# Reshaping an antibody against bacterial acylphosphatase

The target, a bacterial acylphosphatase: MKHLNIKIHGFVQGVNFRFFVEQKALELGIKGFVRNEPDGTVYVEAEAPEEMLNKFVEFCKRGPSFARIEKTEISGGKIENFNTFEILA

The starting antibody Fv: VH: EVQLVESGGGLVQPGGSLRLSCAASGFTSIFYEIHWVRQAPGKGLEWVASINPLIGVKYYADSVKGRFTISADTSKNTAYLQMNSLRAEDTAVYYCARIDLNSVGGHALQYWGQGTLVTVSS VL: DIQMTQSPSSLSASVGDRVTITCRASQSIGDYLAWYQQKPGKAPKLLIYSASSLQSGVPSRFSGSRSGTDFTLTISSLQPEDFATYYCQQNFIGPLTFGQGTKVEIK

In silico complex, binder last:
């Protein structure tokens, strides 16, 4: 069980990107959340076994074609024991 | 086996309409895009439109905006291109192509159908 | 829109020749570039994705590279089945755009 903080830069807000991320998280059993940030980035915290987190991270780096992902910053974090995966406002 | 099959091409008069279909088989992921790419006789490839059916986002080339509408019926694994107000310059072979967003392909068009010919002529 | 300027428009080569085709993007696209091969009467076939990664089932004589906004497709030793038209395509941002194509003909 690991915790990752993921910050996604680019043209990623207003293109239903959070819903895209949520659907993959549900498929992989990822717990955590995704939200839009005031600086135009999308921020994700994700908890799962390392294998599933690796798949999730690679998926988020690629994104859909219309989301222009320029940079993805990833760091480890403390386990928070999320029970769900949610879109936060 | 994965397969894309286009249909609905034919001869139509200027100002007319056609609907193209792209039927997919052998695909299992909900994370994909369908793109239409056309090629006029003796010419290069031109991107026309795309849809991501999961999130409902659509894009169009400027040359077809307002005349063409892309859509998808995920229950039938089929995408459509409704072409209205057709012009002679729309004459082309129309390919559907698919991006598998689960692969590491960098948004490349990994799968292509055989194409369907649209001829717009008096 | 991002313009893709492909050169040459055509070339003649013999079996065994090293062939180089270039594509220049009008702005930075990172590695979001693909190369396709198209034979007469057939759909395009993906050769290279992410500028330099070889698609599964594509012979190793094909390779791709990037220097800034300049991209190169190389065929190290041309084979008879390689006579075709080649297209680059940027897939960084919409609208997606293709180069004009390069027709490779037998000399």
């Amino acid at each position: 069980m690991k915790h990752l903080n993921i910050k996604i830069h680019g043209f990623v807000q207003g293109v239903n990107f959070r819903f895209f991320v949520e659907q993959k998280a549900l498929e992989l059993g990822i717990k955590g959340f995704v939200r839009n940030e005031p600086d135009g980035t999308v921020y994700v915290e994700a908890e799962a076994p390392e294998e599933m987190l690796n798949k999730f991270v690679e998926f988020c780096k690629r994104g859909p074609s219309f989301a222009r992902i320029e940079k993805t910053e990833i760091s480890g974090g403390k386990i928070e024991n999320f029970n769900t995966f949610e879109i936060l406002a | 086996e994965v397969q894309l099959v286009e249909s609905g091409g034919g001869l139509v008069q200027p100002g007319g309409s056609l609907r193209l279909s792209c039927a997919a088989s052998g695909f299992t992921s909900i994370f994909y895009e369908i793109h239409w790419v056309r090629q006029a006789p003796g010419k290069g490839l031109e991107w026309v439109a795309s849809i991501n059916p999961l999130i409902g986002v659509k894009y169009y080339a400027d040359s077809v905006k307002g005349r063409f509408t892309i859509s998808a019926d995920t229950s039938k694994n089929t995408a459509y291109l409704q072409m209205n107000s057709l012009r002679a310059e729309d004459t082309a072979v129309y390919y559907c192509a698919r991006i598998d967003l689960n692969s590491v392909g960098g948004h490349a068009l990994q799968y292509w159908g055989q194409g369907t010919l649209v001829t717009v002529s008096s | 829109d991002i313009q893709m300027t492909q050169s040459p428009s055509s070339l003649s080569a013999s079996v065994g020749d090293r062939v180089t085709i270039t594509c220049r993007a009008s702005q930075s696209i990172g590695d979001y570039l693909a190369w396709y091969q198209q034979k007469p009467g057939k759909a395009p076939k993906l050769l290279i994705y992410s500028a330099s990664s070889l698609q599964s089932g594509v012979p190793s004589r094909f390779s791709g590279s990037r220097s800034g906004t300049d991209f190169t497709l190389t065929i190290s030793s041309l084979q008879p089945e390689d006579f075709a038209t080649y297209y680059c395509q940027q897939n960084f941002i919409g609208p997606l755009t293709f180069g004009q194509g390069t027709k490779v003909e037998i000399k």

The site spans helices bearing Phe20, Gln23, Lys24 and Arg62, a loop from Gly63 to Ala67, and strand residues including Phe11 and Arg68. Target residues have no prefix, while H: and L: mark the antibody's heavy and light chains, each numbered sequentially.

All structures and outcomes here are computed predictions about the interface, not measurements. Each mutant is compared with the reference, the best design so far.

## Tyrosine in place of L:Phe92

L:Phe92 only grazes Ser65 and Arg68, so what does tyrosine do here?

It comes out ahead in the prediction and enters the reference. The ring now rests against Arg68, which probably explains the gain.

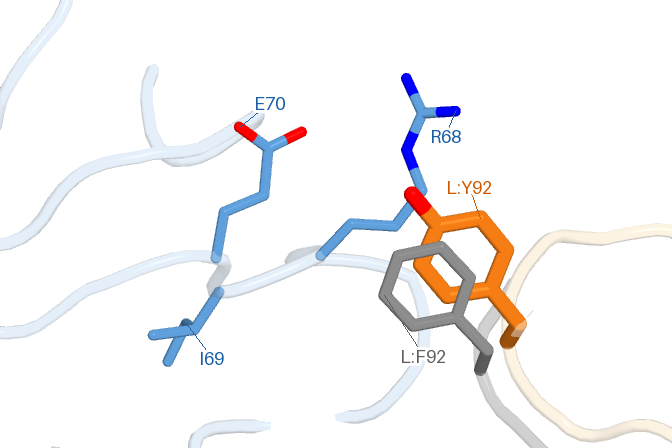
Tyrosine (orange) in place of L:Phe92 (gray), with the target's Arg68, Ile69 and Glu70 (blue). The close-ups each come from a single predicted structure, whose polar contacts are dashed; the discussion ignores those that don't recur across predictions.

## Aspartate in place of H:Glu33

H:Glu33 hydrogen-bonds to both the backbone and side chain of Ser65. How does aspartate compare?

The mutant falls far behind, with no reliable predicted placement on the target. The charge is unchanged, so glutamate's longer reach probably matters.

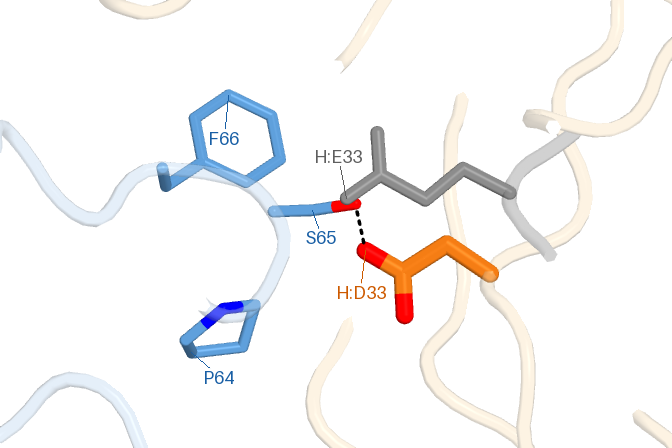
Aspartate in place of H:Glu33, with Pro64, Ser65 and Phe66.

## Leucine, tyrosine and histidine in place of H:Glu33, H:Leu54 and L:Gly94

H:Glu33 bonds to Ser65, H:Leu54 lies against Phe19 and Gln23, and L:Gly94 brushes Phe66. What if all three change?

The prediction puts this mutant far behind and leaves its position uncertain. Leucine cannot make glutamate's hydrogen bonds, though any of the substitutions could contribute.

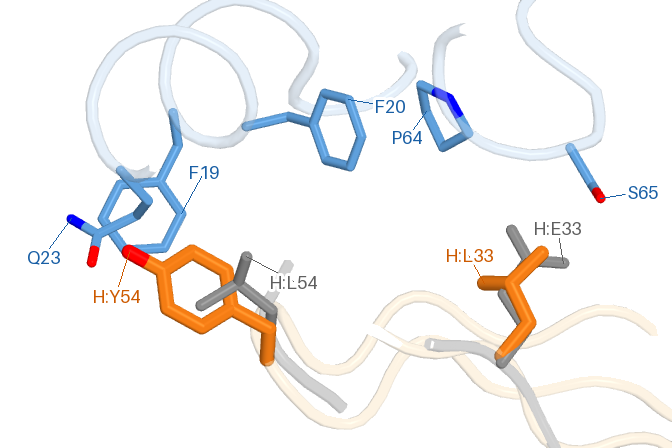
Tyrosine and leucine in place of H:Leu54 and H:Glu33, overlaid on the reference pose, with Phe19, Gln23 and Ser65.

## Aspartate, glutamate and aspartate in place of H:Asn102, H:Gly105 and L:Asn91

H:Asn102 hydrogen-bonds to Lys24 and, through its backbone, Arg62; the other two have no steady contact. What do three acids bring?

Together they come out ahead, and all are kept. H:Asp102 retains the backbone bond and forms a salt bridge with Lys24, despite lying near Glu27. The other acids make no steady contact, but L:Gly94 gains a backbone bond to Ser65. The bridge is a plausible cause, although no mutant isolates it.

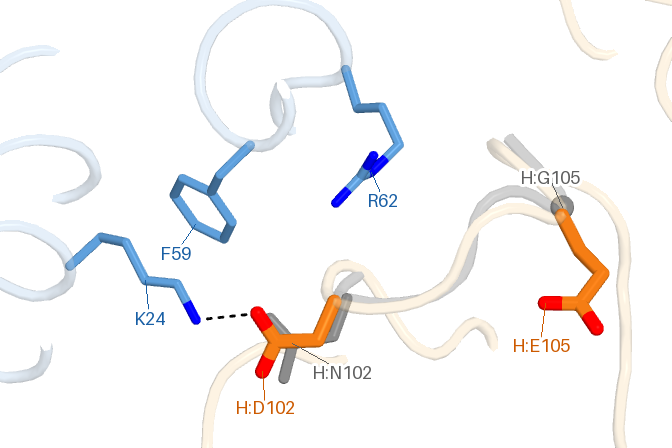
Aspartate and glutamate in place of H:Asn102 and H:Gly105, with Lys24, Phe59 and Arg62.

## Phenylalanine in place of H:Ile55

H:Ile55 touches Asn16, Phe19 and Phe20, with a backbone bond to Asn16. How does a ring fare?

It comes out behind and is dropped. Phenylalanine meets Phe19, Phe20 and Gln23 but leaves Asn16, and bonds to Arg62 disappear elsewhere. Its bulk may shift the fit.

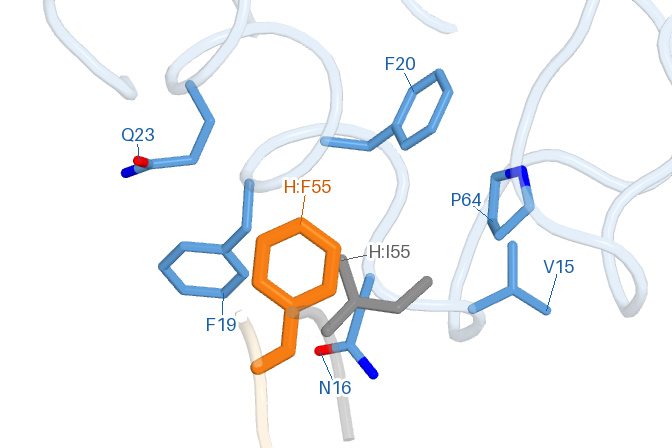
Phenylalanine in place of H:Ile55, with Asn16, Phe19, Phe20 and Gln23.

## Phenylalanine in place of H:Asn52

H:Asn52 scarcely reaches Phe20 and Pro64. What changes with phenylalanine?

This mutant moves ahead in the prediction and becomes the reference. The ring settles against Phe20, a nonpolar pairing that seems to outweigh H:Leu101 losing touch with Phe20 and Pro64.

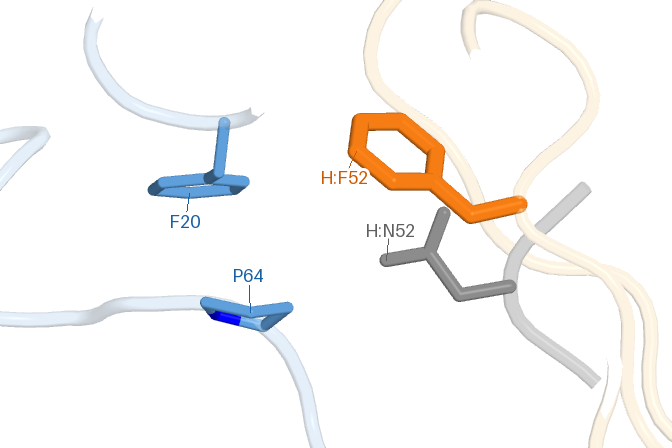
Phenylalanine in place of H:Asn52, with Phe20 and Pro64.

## Arginine, aspartate and tyrosine in place of H:Phe31, L:Tyr32 and L:Ile93

H:Phe31 covers Gln23, Lys24, Glu27 and Phe59; L:Tyr32 meets Arg68; L:Ile93 touches Phe11, Phe66, Ala67 and Arg68. What follows from replacing them together?

The result lands far behind, without a dependable model of the complex. Disrupted packing is a likely cause, but no single substitution can be blamed.

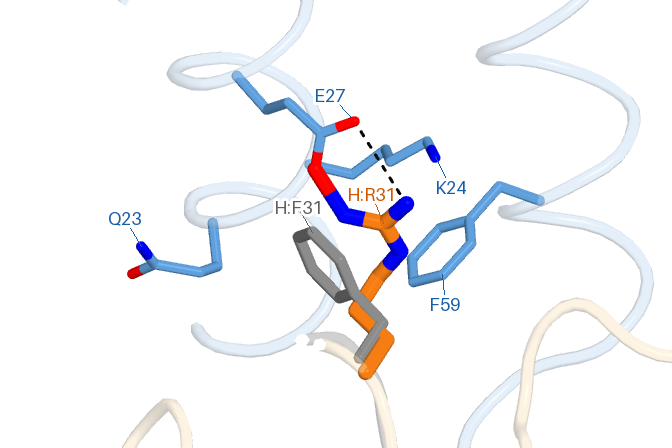
Arginine in place of H:Phe31, with Gln23, Lys24, Glu27 and Phe59.

## Leucine in place of L:Ile93

L:Ile93 sits among Phe11, Phe66, Ala67 and Arg68. Does its isomer behave differently?

The two come out about level, and isoleucine stays. Leucine keeps only Phe11 and Ala67, but new bonds to Arg68 from H:His107 and L:Asp91 may compensate.

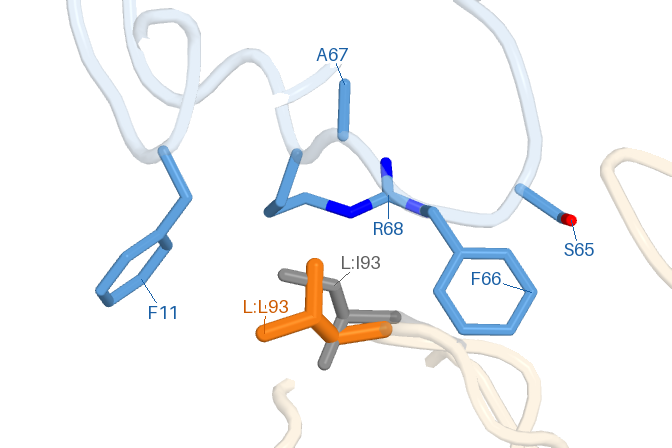
Leucine in place of L:Ile93, with Phe11, Phe66, Ala67 and Arg68.

## Aspartate in place of H:Ser103

H:Ser103 lightly touches Arg62. What does a negative charge do here?

It puts the mutant behind, so serine remains. Aspartate forms no salt bridge and still only skims Arg62. Some light-chain packing is lost, but the local contacts do not explain the result.

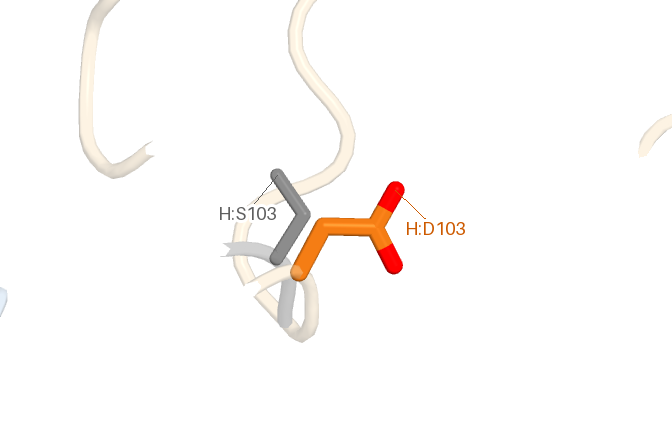
Aspartate in place of H:Ser103, with no target residue close enough to draw.

## Methionine, histidine and threonine in place of H:Phe31, L:Ile93 and L:Gly94

H:Phe31 lies on the helices, L:Ile93 spans Phe11 and Phe66 through Arg68, and L:Gly94 bonds to Ser65's backbone. How does this combination do?

It trails far behind in the prediction. Methionine gains Phe20 but loses Lys24 and Glu27, histidine keeps only Arg68, and threonine loses the Ser65 bond. Their separate costs are unknown.

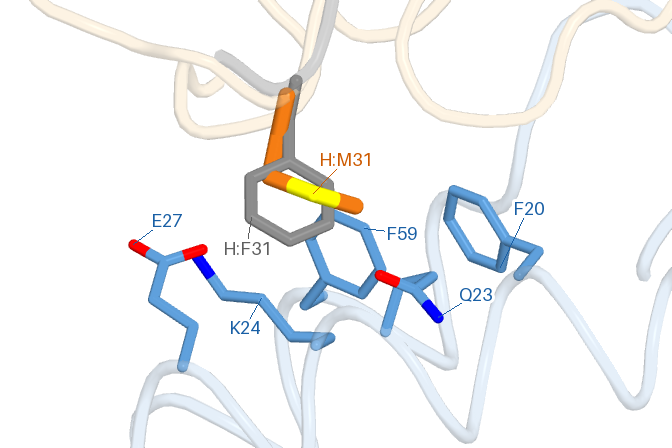
Methionine in place of H:Phe31, with Phe20, Gln23, Lys24, Glu27 and Phe59.

## Serine in place of L:Ile93

What if a small polar residue takes over L:Ile93's spot against Phe11, Phe66, Ala67 and Arg68?

The mutant comes out behind. Serine touches only Arg68, and neighboring L:Tyr92 loses Phe11. Since leucine is tolerated, aliphatic bulk appears to matter here.

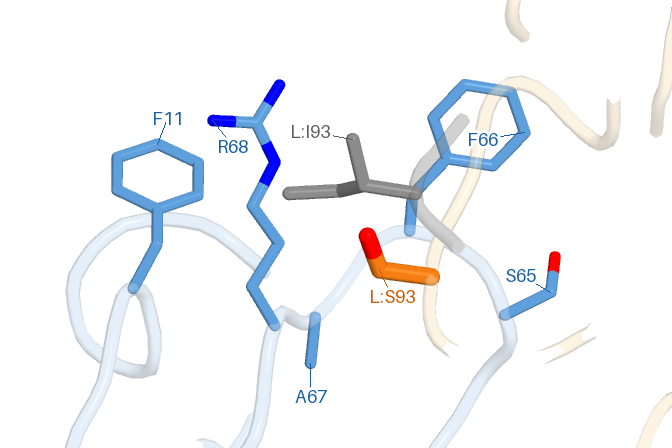
Serine in place of L:Ile93, with Phe11, Phe66, Ala67 and Arg68.

## Aspartate in place of L:Gly94

L:Gly94 bonds backbone to backbone with Ser65. What happens when it gains an acidic side chain?

The prediction places it behind the reference. Aspartate merely brushes Ser65 and Phe66, and the bond vanishes, as with threonine. Glycine probably lets the backbones approach closely.

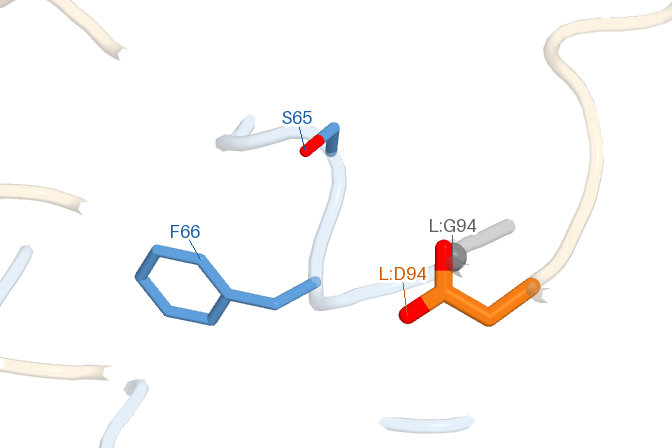
Aspartate in place of L:Gly94, with Ser65 and Phe66.

## Tryptophan in place of H:Asp102

H:Asp102 pairs with Lys24 and leans on Phe59. How does a large aromatic compare?

Tryptophan comes out far behind, and its complex cannot be modelled with confidence. It probably crowds the site while removing the polar partner that asparagine or aspartate offers Lys24.

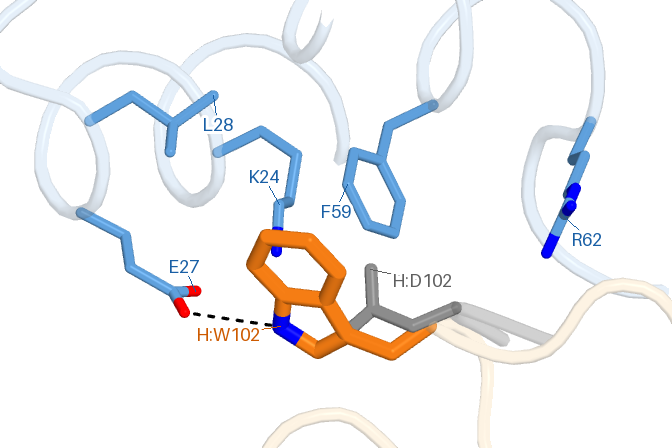
Tryptophan in place of H:Asp102, with Lys24, Glu27, Phe59 and Arg62.

## Isoleucine in place of H:Gly106

H:Gly106 has no lasting target contact. Does a branched side chain matter there?

The mutant comes out ahead and is the new reference. H:Ile106, H:Asp100 and H:Ser103 all gain backbone bonds to Arg62, while H:His107 leaves Gly63 through Ser65. Isoleucine may act by shaping its own loop.

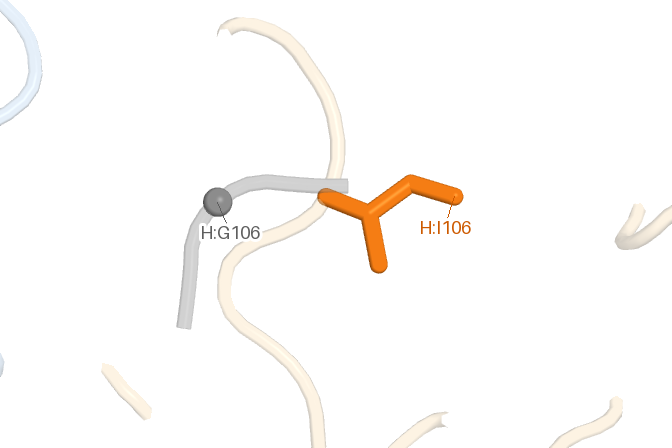
Isoleucine in place of H:Gly106, with no target residue close enough to draw.

## Methionine in place of H:Tyr59

H:Tyr59 rests on Phe66 and hydrogen-bonds to Val15's backbone. What does methionine make of this position?

It drops far behind in the prediction. Phe66 contact survives but the Val15 bond does not, suggesting that tyrosine's hydroxyl, held out on a rigid ring, is important.

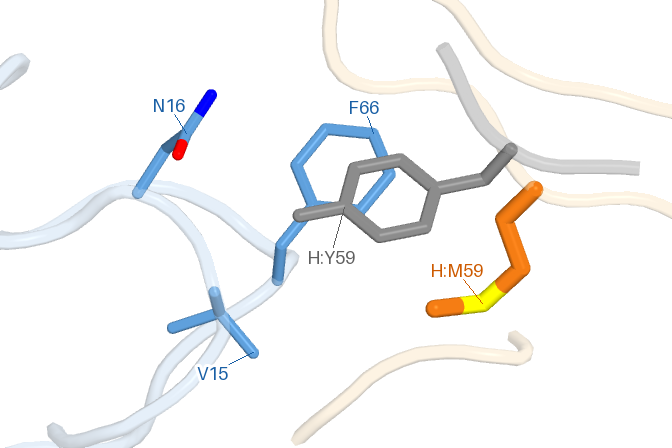
Methionine in place of H:Tyr59, with Val15, Asn16 and Phe66.

## Tyrosine in place of H:His107

H:His107 lies against Arg62 and hydrogen-bonds to it. How does tyrosine fare?

The prediction is about even, so histidine stays. Tyrosine touches Arg62 and Arg68 without the hydrogen bond, apparently a balanced trade.

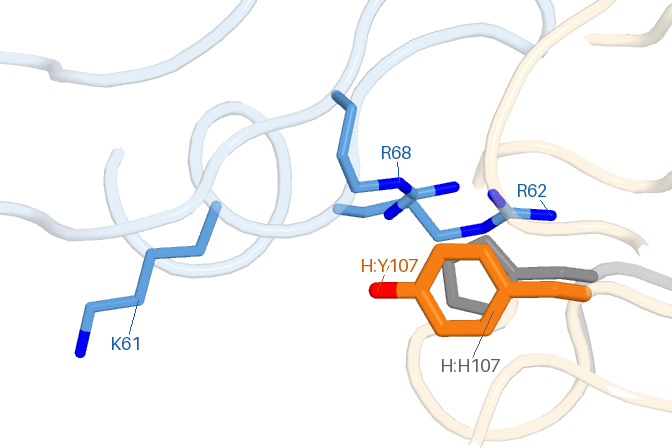
Tyrosine in place of H:His107, with Lys61, Arg62 and Arg68.

## The resulting design and what the target wants

The best design overall: VH: EVQLVESGGGLVQPGGSLRLSCAASGFTSIFYEIHWVRQAPGKGLEWVASIFPLIGVKYYADSVKGRFTISADTSKNTAYLQMNSLRAEDTAVYYCARIDLDSVEIHALQYWGQGTLVTVSS VL: DIQMTQSPSSLSASVGDRVTITCRASQSIGDYLAWYQQKPGKAPKLLIYSASSLQSGVPSRFSGSRSGTDFTLTISSLQPEDFATYYCQQDYIGPLTFGQGTKVEIK

It carries H:Phe52, H:Asp102, H:Glu105, H:Ile106, L:Asp91 and L:Tyr92, and comes out far ahead of the start, with a confidently predicted interface.

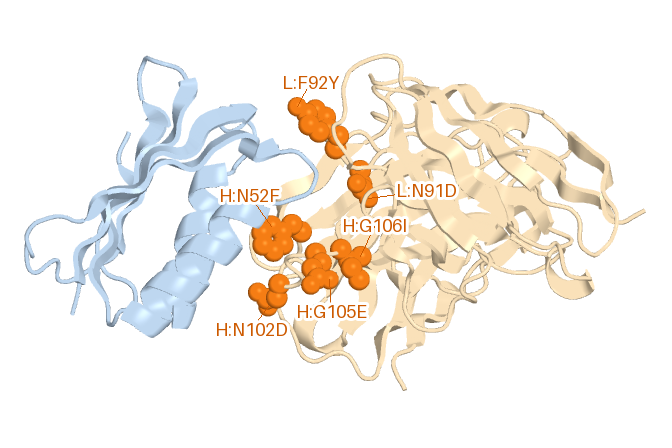
The final complex, target pale blue and antibody pale orange, with side chains that differ from the start as orange spheres.

On the helices, the predictions favor an aromatic ring at H:52 against Phe20 and, less directly tested, phenylalanine at H:31 and a small acid at H:102 facing Lys24. Arg62 is held largely by the backbone of the third heavy-chain binding loop, where isoleucine is preferred to glycine at H:106.

Along the target's loops and strands, they favor glutamate at H:33 and glycine at L:94 for Ser65, tyrosine at H:59 for Val15 and Phe66, and tyrosine at L:92 for Arg68. Isoleucine or leucine suits L:93, beside Phe11.

They disfavor shortening H:Glu33, shrinking L:Ile93 to serine, trading H:Tyr59 for methionine, putting large rings at H:55 or H:102, and adding aspartate at H:103 or L:94.